Target, an Hsp20/alpha crystallin family protein from Natrialbaceae: MSPSTFARTGAFRTRIVHDRDGDRVAFVVDAIPATADDVRVEAGSSRVRIRIRTDAREYDRTFPSPSGQYFTDERSAVLTNGILTVTVGTAGRPRP

Starting minibinder, 63 residues: SEEAEKYIKELAKEVAKVFYKIFGKKEADFMVNIGLSLAKDYPEEAIKIFERMLKNPKADRIN

Folding the sequences together gives this model.
């Protein structure tokens, strides 16, 4: 019995991938059938917000920066046949 | 499995070629890393994701 059966019909599944070197994070969203106009990505040093709105479904998730890190200005968001890949650079917080 | 991870790596490399043309080497290399990472925990999902990307490998930049 598949534990993910519920998610395949009404939610945009999201996977988070950390780069081996620890300097970037990717948010991979299965957003079919969203088009580019359905997607908004907002990024700041402490959070990334991904919003997807289609006629049938809505998605609005905010992800904090990893512990001890901040999100840099190195960012991209790309939609390829319904798969949204949001990439954001990360760096260690400077000392006050 | 090792066969699934190898297959996913090849799929991710093909998607990375599209990213390389649009964004450059750094993003293309990260796409391969994304595929390998997903294959460890979610091999069937990773296959579906990358196969779907290859069906229409146009990359739309989101602002």
């Amino acid at each position: 019995m598949s534990p993910s059966t519920f998610a395949r019909t009404g939610a945009f599944r999201t996977r988070i991938v950390h780069d081996r070197d620890g300097d970037r994070v990717a948010f991979v969203v299965d957003a079919i059938p969203a088009t580019a106009d359905d997607v908004r990505v907002e990024a700041g040093s402490s959070r990334v917000r991904i919003r997807i709105r289609t006629d049938a479904r809505e998605y609005d998730r905010t992800f904090p920066s990893p512990s001890g890190q901040y999100f840099t200005d190195e960012r991209s968001a790309v939609l390829t046949n319904g798969i949204l890949t949001v990439t954001v650079g990360t760096a260690g917080r400077p000392r006050p | 499995s090792e066969e699934a991870e190898k297959y996913i790596k090849e799929l991710a490399k093909e998607v990375a070629k599209v990213f390389y043309k649009i964004f450059g080497k750094k993003e293309a290399d990260f796409m391969v890393n994304i595929g390998l990472s997903l294959a460890k925990d979610y091999p069937e999902e990773a296959i579906k994701i990358f196969e779907r990307m290859l069906k229409n490998p146009k990359a739309d930049r989101i602002n």

The binder's three helices and C-terminal tail meet a site made mostly of β-strands. There, nonpolar target residues such as Val17, Ala26, Val78 and Ile83 lie among charged ones, including Arg13, Arg15, Arg24 and Asp30. All structures and binding outcomes here are computed, not measured.

## Position 52

What does R52N, in helix 3, do to the starting design?

It is predicted to impair binding and is dropped. Binder Arg52 forms a salt bridge with target Asp30 and lies against Ile32, Asn81 and Ile83. Asparagine hydrogen-bonds to target Asn81 but gives up the bridge and the packing, probably because it is short and neutral.

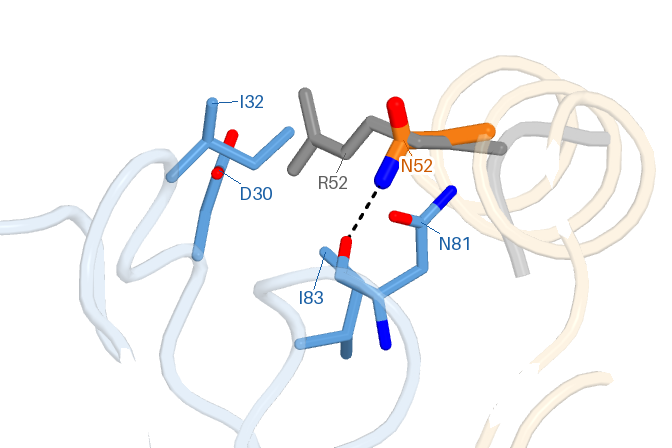
R52N beside target Asp30, Ile32, Asn81 and Ile83, with the old side chain gray, the new one orange and target residues blue. Here and below, any dashes link polar atoms that lie close in one sampled model; some don't hold up in repeat predictions, and the text doesn't count them.

## Position 30

How does F30I fare in helix 2?

It is computed to be strongly favorable, and this candidate becomes the working design. Binder Phe30 touches target Asp19, Arg24, Val25, Ala26 and Thr87, whereas isoleucine keeps only Arg24 and Thr87. The ring may be too bulky for this partly polar patch, so broader contact need not mean a better fit.

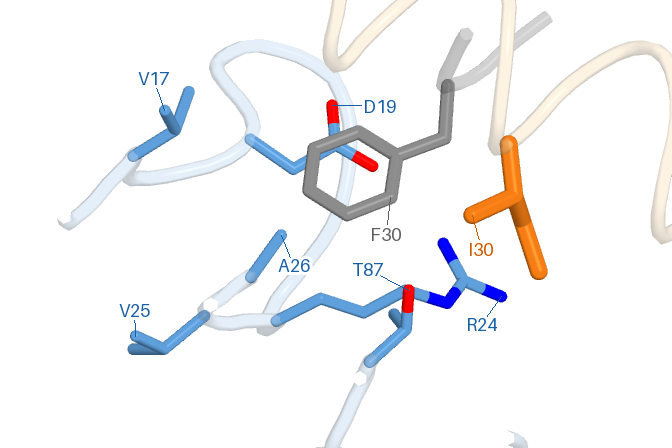
F30I with target Asp19, Arg24, Ala26 and Thr87.

## Positions 30, 38 and 61

What follows from I30F and L38W in helix 2, with R61K in the tail?

The set is predicted to be very damaging and is discarded. No reliable pose emerges, so the fate of binder Leu38's contacts with target Arg15 and Val17 is unknown. Restoring Phe30 plausibly contributes, but the mutations cannot be separated here.

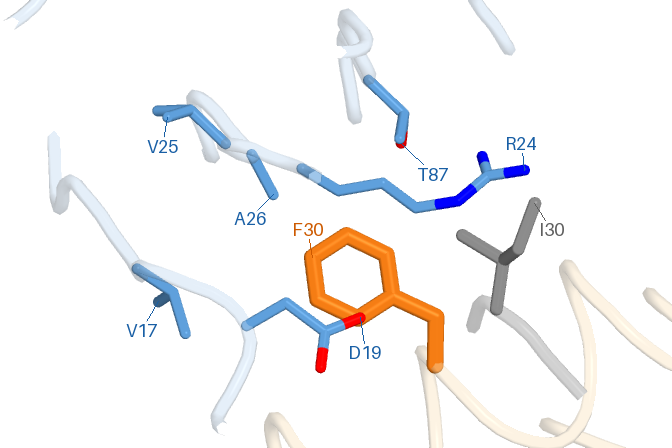
I30F with target Asp19, Arg24, Ala26 and Thr87.

## Positions 30, 53 and 59

How do I30D, M53S and A59T act together?

They are predicted to destabilize the complex greatly, and none is kept. In the working design, binder Ile30 meets target Arg24 and Thr87, Met53 in helix 3 meets Thr80 and Ile83, and Ala59 in the tail meets Thr80. Smaller polar residues at 30 and 53 might forfeit that packing, though the modelled complex is too uncertain to tell.

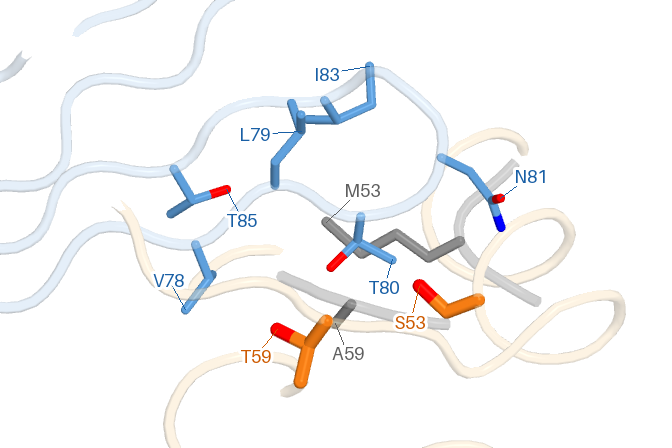
A59T and M53S near target Val78, Thr80 and Ile83.

## Positions 30, 33 and 60

What if I30F comes with N33S in helix 2 and D60E in the tail?

This candidate is computed to be unfavorable and is set aside. Binder Phe30 regains its broad footprint, Ser33 has no steady partner, and Glu60 keeps the backbone hydrogen bond to target Leu79 while losing Ala36. The ring is the likeliest cause, given the earlier comparison at position 30 alone.

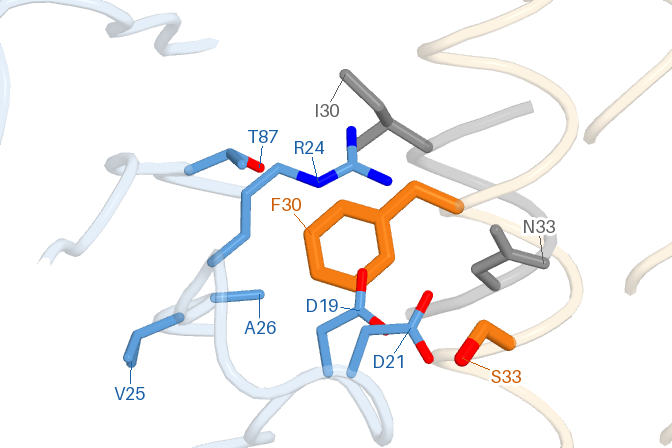
I30F and N33S near target Asp19, Asp21, Arg24 and Thr87.

## Position 60

What is the effect of D60P in the tail?

It is predicted to be severely harmful, so aspartate stays. Binder Asp60 rests on target Ala36 and shares a backbone hydrogen bond with Leu79, while proline only grazes Val78 and Leu79. Proline lacks an amide hydrogen and restricts the backbone, which probably prevents this strand-like pairing.

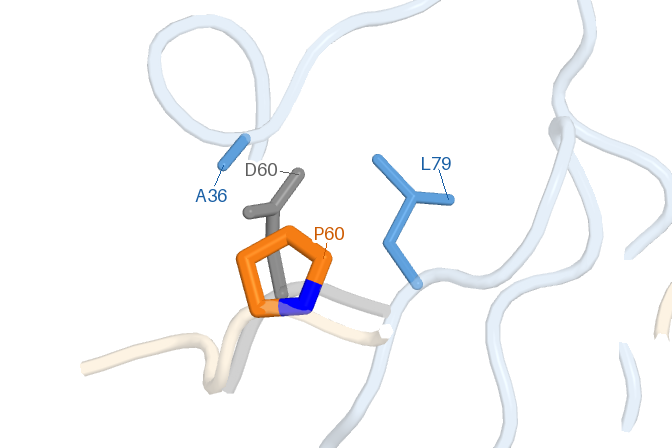
D60P with target Ala36 and Leu79.

## Position 37

Does S37I, in helix 2, make a difference?

It is predicted to improve binding and joins the working design. Binder Ser37 hydrogen-bonds to the target backbone at His18 and Arg20, whereas isoleucine settles against Val17 and Asp19. Covering the nonpolar valine appears to be worth more than hydrogen bonds that water could also supply.

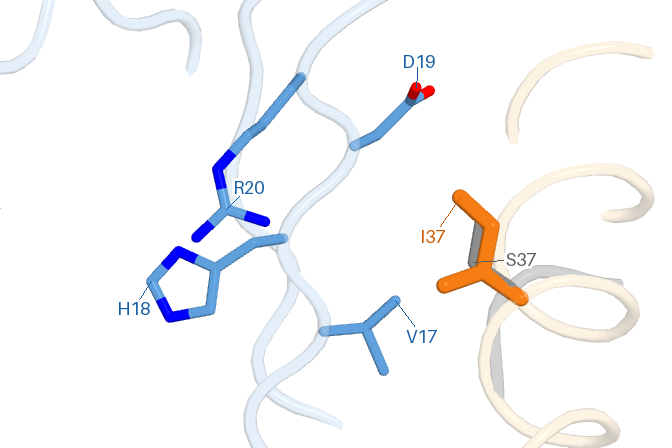
S37I with target Val17, His18, Asp19 and Arg20.

## Position 42

What does Y42R do in the loop after helix 2?

The mutation is predicted to destabilize the complex and is not kept. Binder Tyr42 lies against target Arg15, and arginine puts a positive charge beside that one. Repulsion is a likely cause, and binder Leu38 also loses its hold on target Arg15 and Val17.

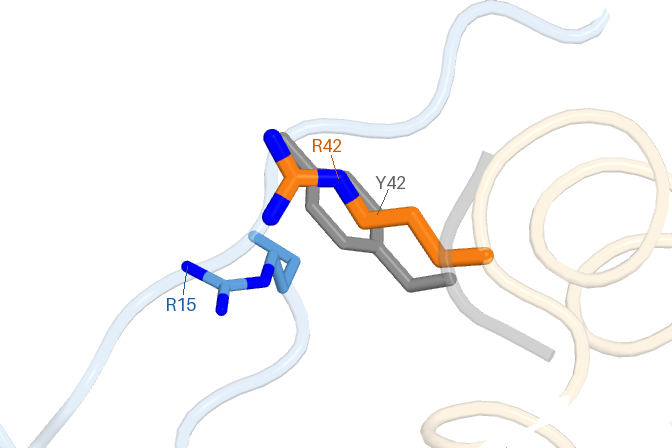
Y42R with target Arg15.

## Position 38

How does L38W fare alone?

It is predicted to impair binding sharply, so leucine remains. Both side chains touch target Arg15, but tryptophan trades Val17 for Val28. The large indole probably fits poorly in leucine's place, which may also have hurt the earlier combination containing it.

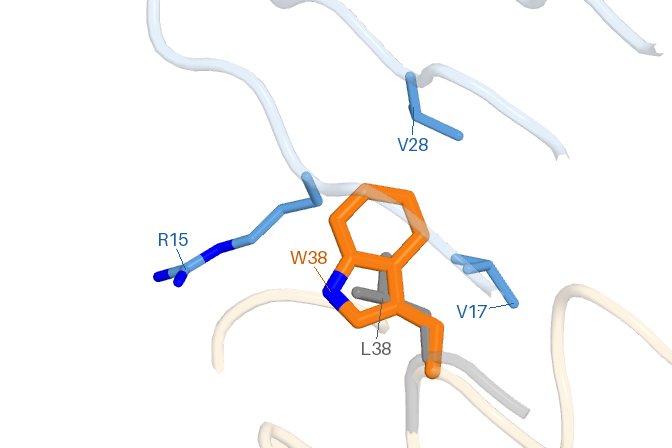
L38W with target Arg15, Val17 and Val28.

## Positions 20, 48 and 55

What comes of Y20R in helix 1, with K48E and K55E in helix 3?

Together they are predicted to be advantageous, and all enter the working design. Binder Lys48 has no steady partner, but Glu48 forms a salt bridge with target Arg13, despite lying near the like-charged Asp30. Before and after, binder position 20 makes no lasting target contact and 55 only brushes Asn81. The bridge is a plausible explanation, although no candidate isolates it.

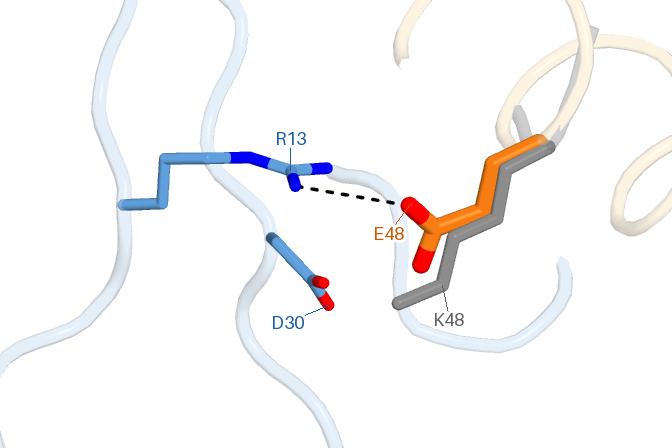
K48E with target Arg13 and Asp30.

## Position 61

How does the tail respond to R61M?

The mutation is predicted to be tolerated, with essentially no change, and the working design keeps arginine. Binder Arg61 skims target Ala77 and Val78, while methionine sits more closely on Val78. Binder Glu27 meanwhile loses its hydrogen bond to target Ser76, so small effects may cancel.

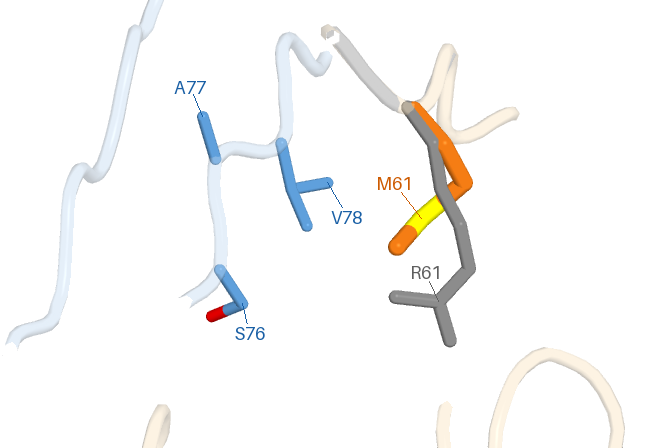
R61M with target Ser76, Ala77 and Val78.

## Positions 27, 37 and 58

What happens with E27A and I37S in helix 2, plus K58E in the tail?

The combination is predicted to be harmful and is dropped. Binder Ala27 cannot make glutamate's hydrogen bond to target Ser76, and Ser37 gives up isoleucine's packing against Val17 and Asp19. Binder position 58 stays peripheral, so the helix 2 losses seem the likelier causes.

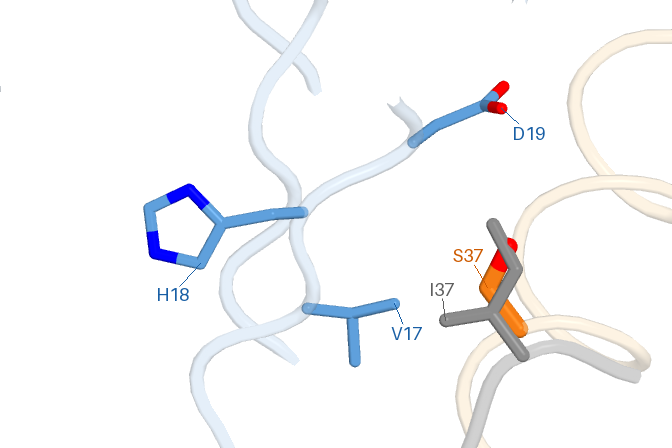
I37S with target Val17, His18 and Asp19.

## Positions 30, 42 and 52

How does a candidate carrying I30W, Y42W and R52V compare?

It is computed to be unfavorable, leaving the working design unchanged. Binder Trp30 adds contact with target Asp19 and a hydrogen bond to Thr87, and Trp42 lies on Arg15 as tyrosine does. Binder Val52 gains target Ile32 but loses the Asp30 salt bridge. That loss or the bulk at binder position 30 could be responsible.

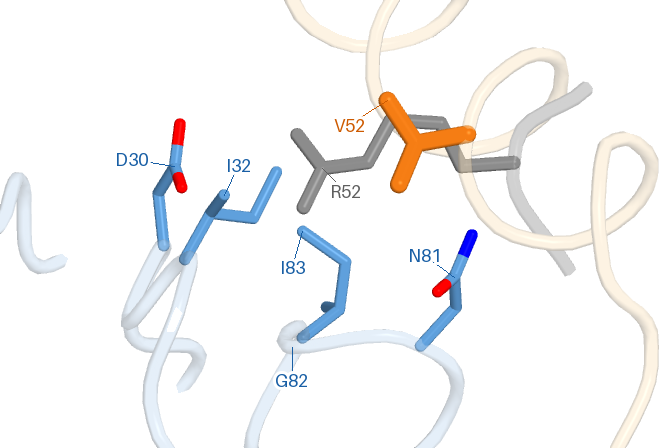
R52V with target Asp30, Ile32, Asn81 and Ile83.

## Positions 37, 58 and 59

What if I37S and K58E are joined by A59K in the tail?

The set is predicted to be highly damaging and is not adopted. Binder Ser37 again loosens contact with target Val17 and Asp19, Glu58 remains marginal, and Lys59 leans on Thr80, which alanine only skims in the working design. Binder Glu27 also loses its bond to target Ser76. These shifts do not readily explain so large a penalty.

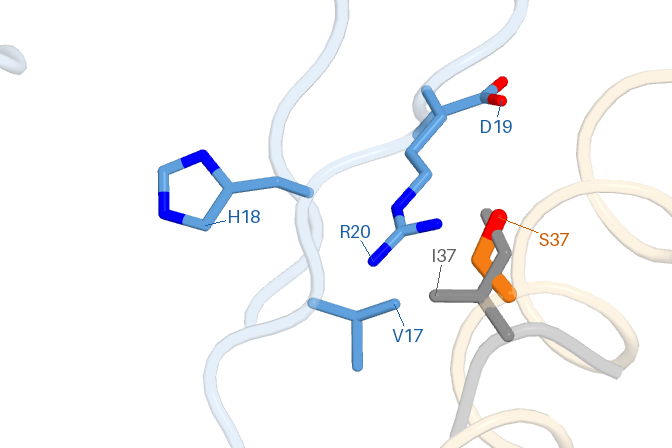
I37S with target Val17, His18, Asp19 and Arg20.

## Position 33

What does N33F bring to helix 2?

It is computed to be strongly unfavorable, and asparagine is retained. Binder Asn33 hardly reaches target Asp19, whereas phenylalanine covers Val17, His18 and Asp19. Binder Ile34 then loses target Val17, and Ile37 loses Asp19, suggesting that the ring displaces its neighbors.

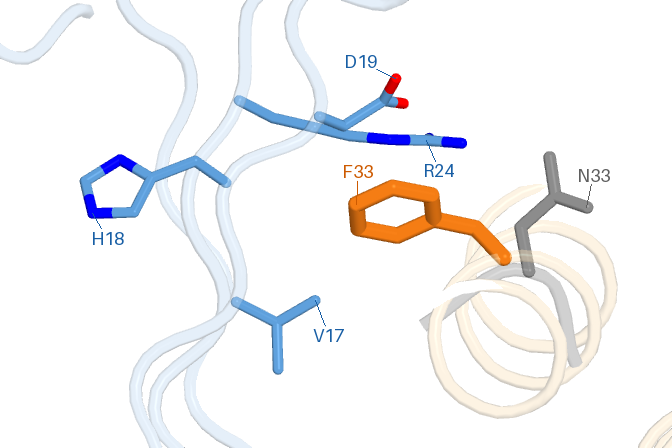
N33F with target Val17, His18, Asp19 and Arg24.

## Positions 23, 52 and 60

What results from F23Y in helix 1, together with R52M and D60E?

These mutations are predicted to destabilize the complex markedly and are left out. Binder Tyr23 preserves contact with target Val78, as Glu60 does with Ala36 and Leu79. Binder Met52 lies against target Ile32 and Ile83 but loses the Asp30 salt bridge and a hydrogen bond to the Asn81 backbone. This resembles the other replacements of Arg52, though the accompanying mutations may share the blame.

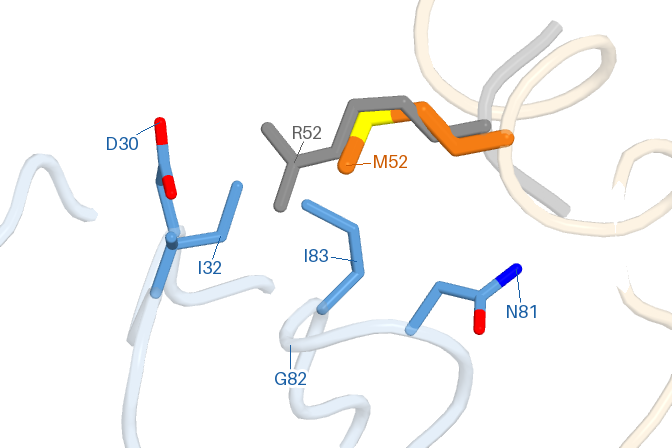
R52M with target Asp30, Ile32, Asn81 and Ile83.

## What the predictions favor

The best design of the series: SEEAEKYIKELAKEVAKVFRKIFGKKEADIMVNIGLILAKDYPEEAIEIFERMLENPKADRIN

It carries Y20R, F30I, S37I, K48E and K55E, has a confidently modelled interface, and is predicted to bind far better than the start.

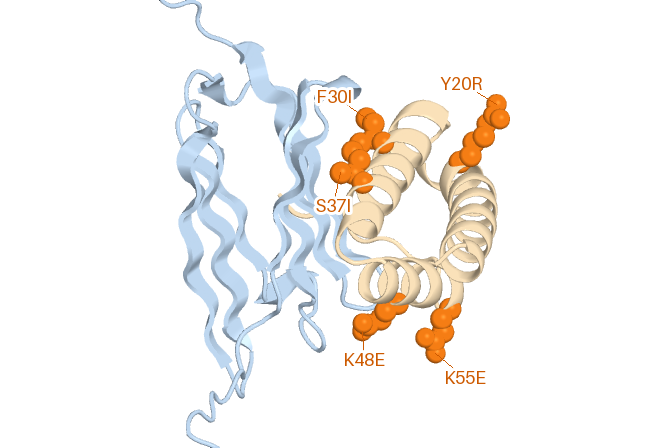
The final complex, with the target pale blue, the binder pale orange and side chains that differ from the start as orange spheres.

Along binder helix 2, the predictions favor medium-sized aliphatic side chains: Ile30 against target Arg24, and Ile37 and Leu38 around target Val17, alongside the unvaried Ile34. On helix 3 they favor complementary charges, with Arg52 facing target Asp30 and, less certainly, Glu48 joining Glu45 at target Arg13. They also favor tyrosine over arginine at binder position 42, and a tail whose backbone at 60 and 62 pairs with target Leu79 and Ala77. Binder position 61 accepts either arginine or methionine.

In the binder, the predictions argue against large aromatic rings at 30, 33 and 38, serine at 37, a positive charge at 42, a neutral replacement at 52, and proline at 60.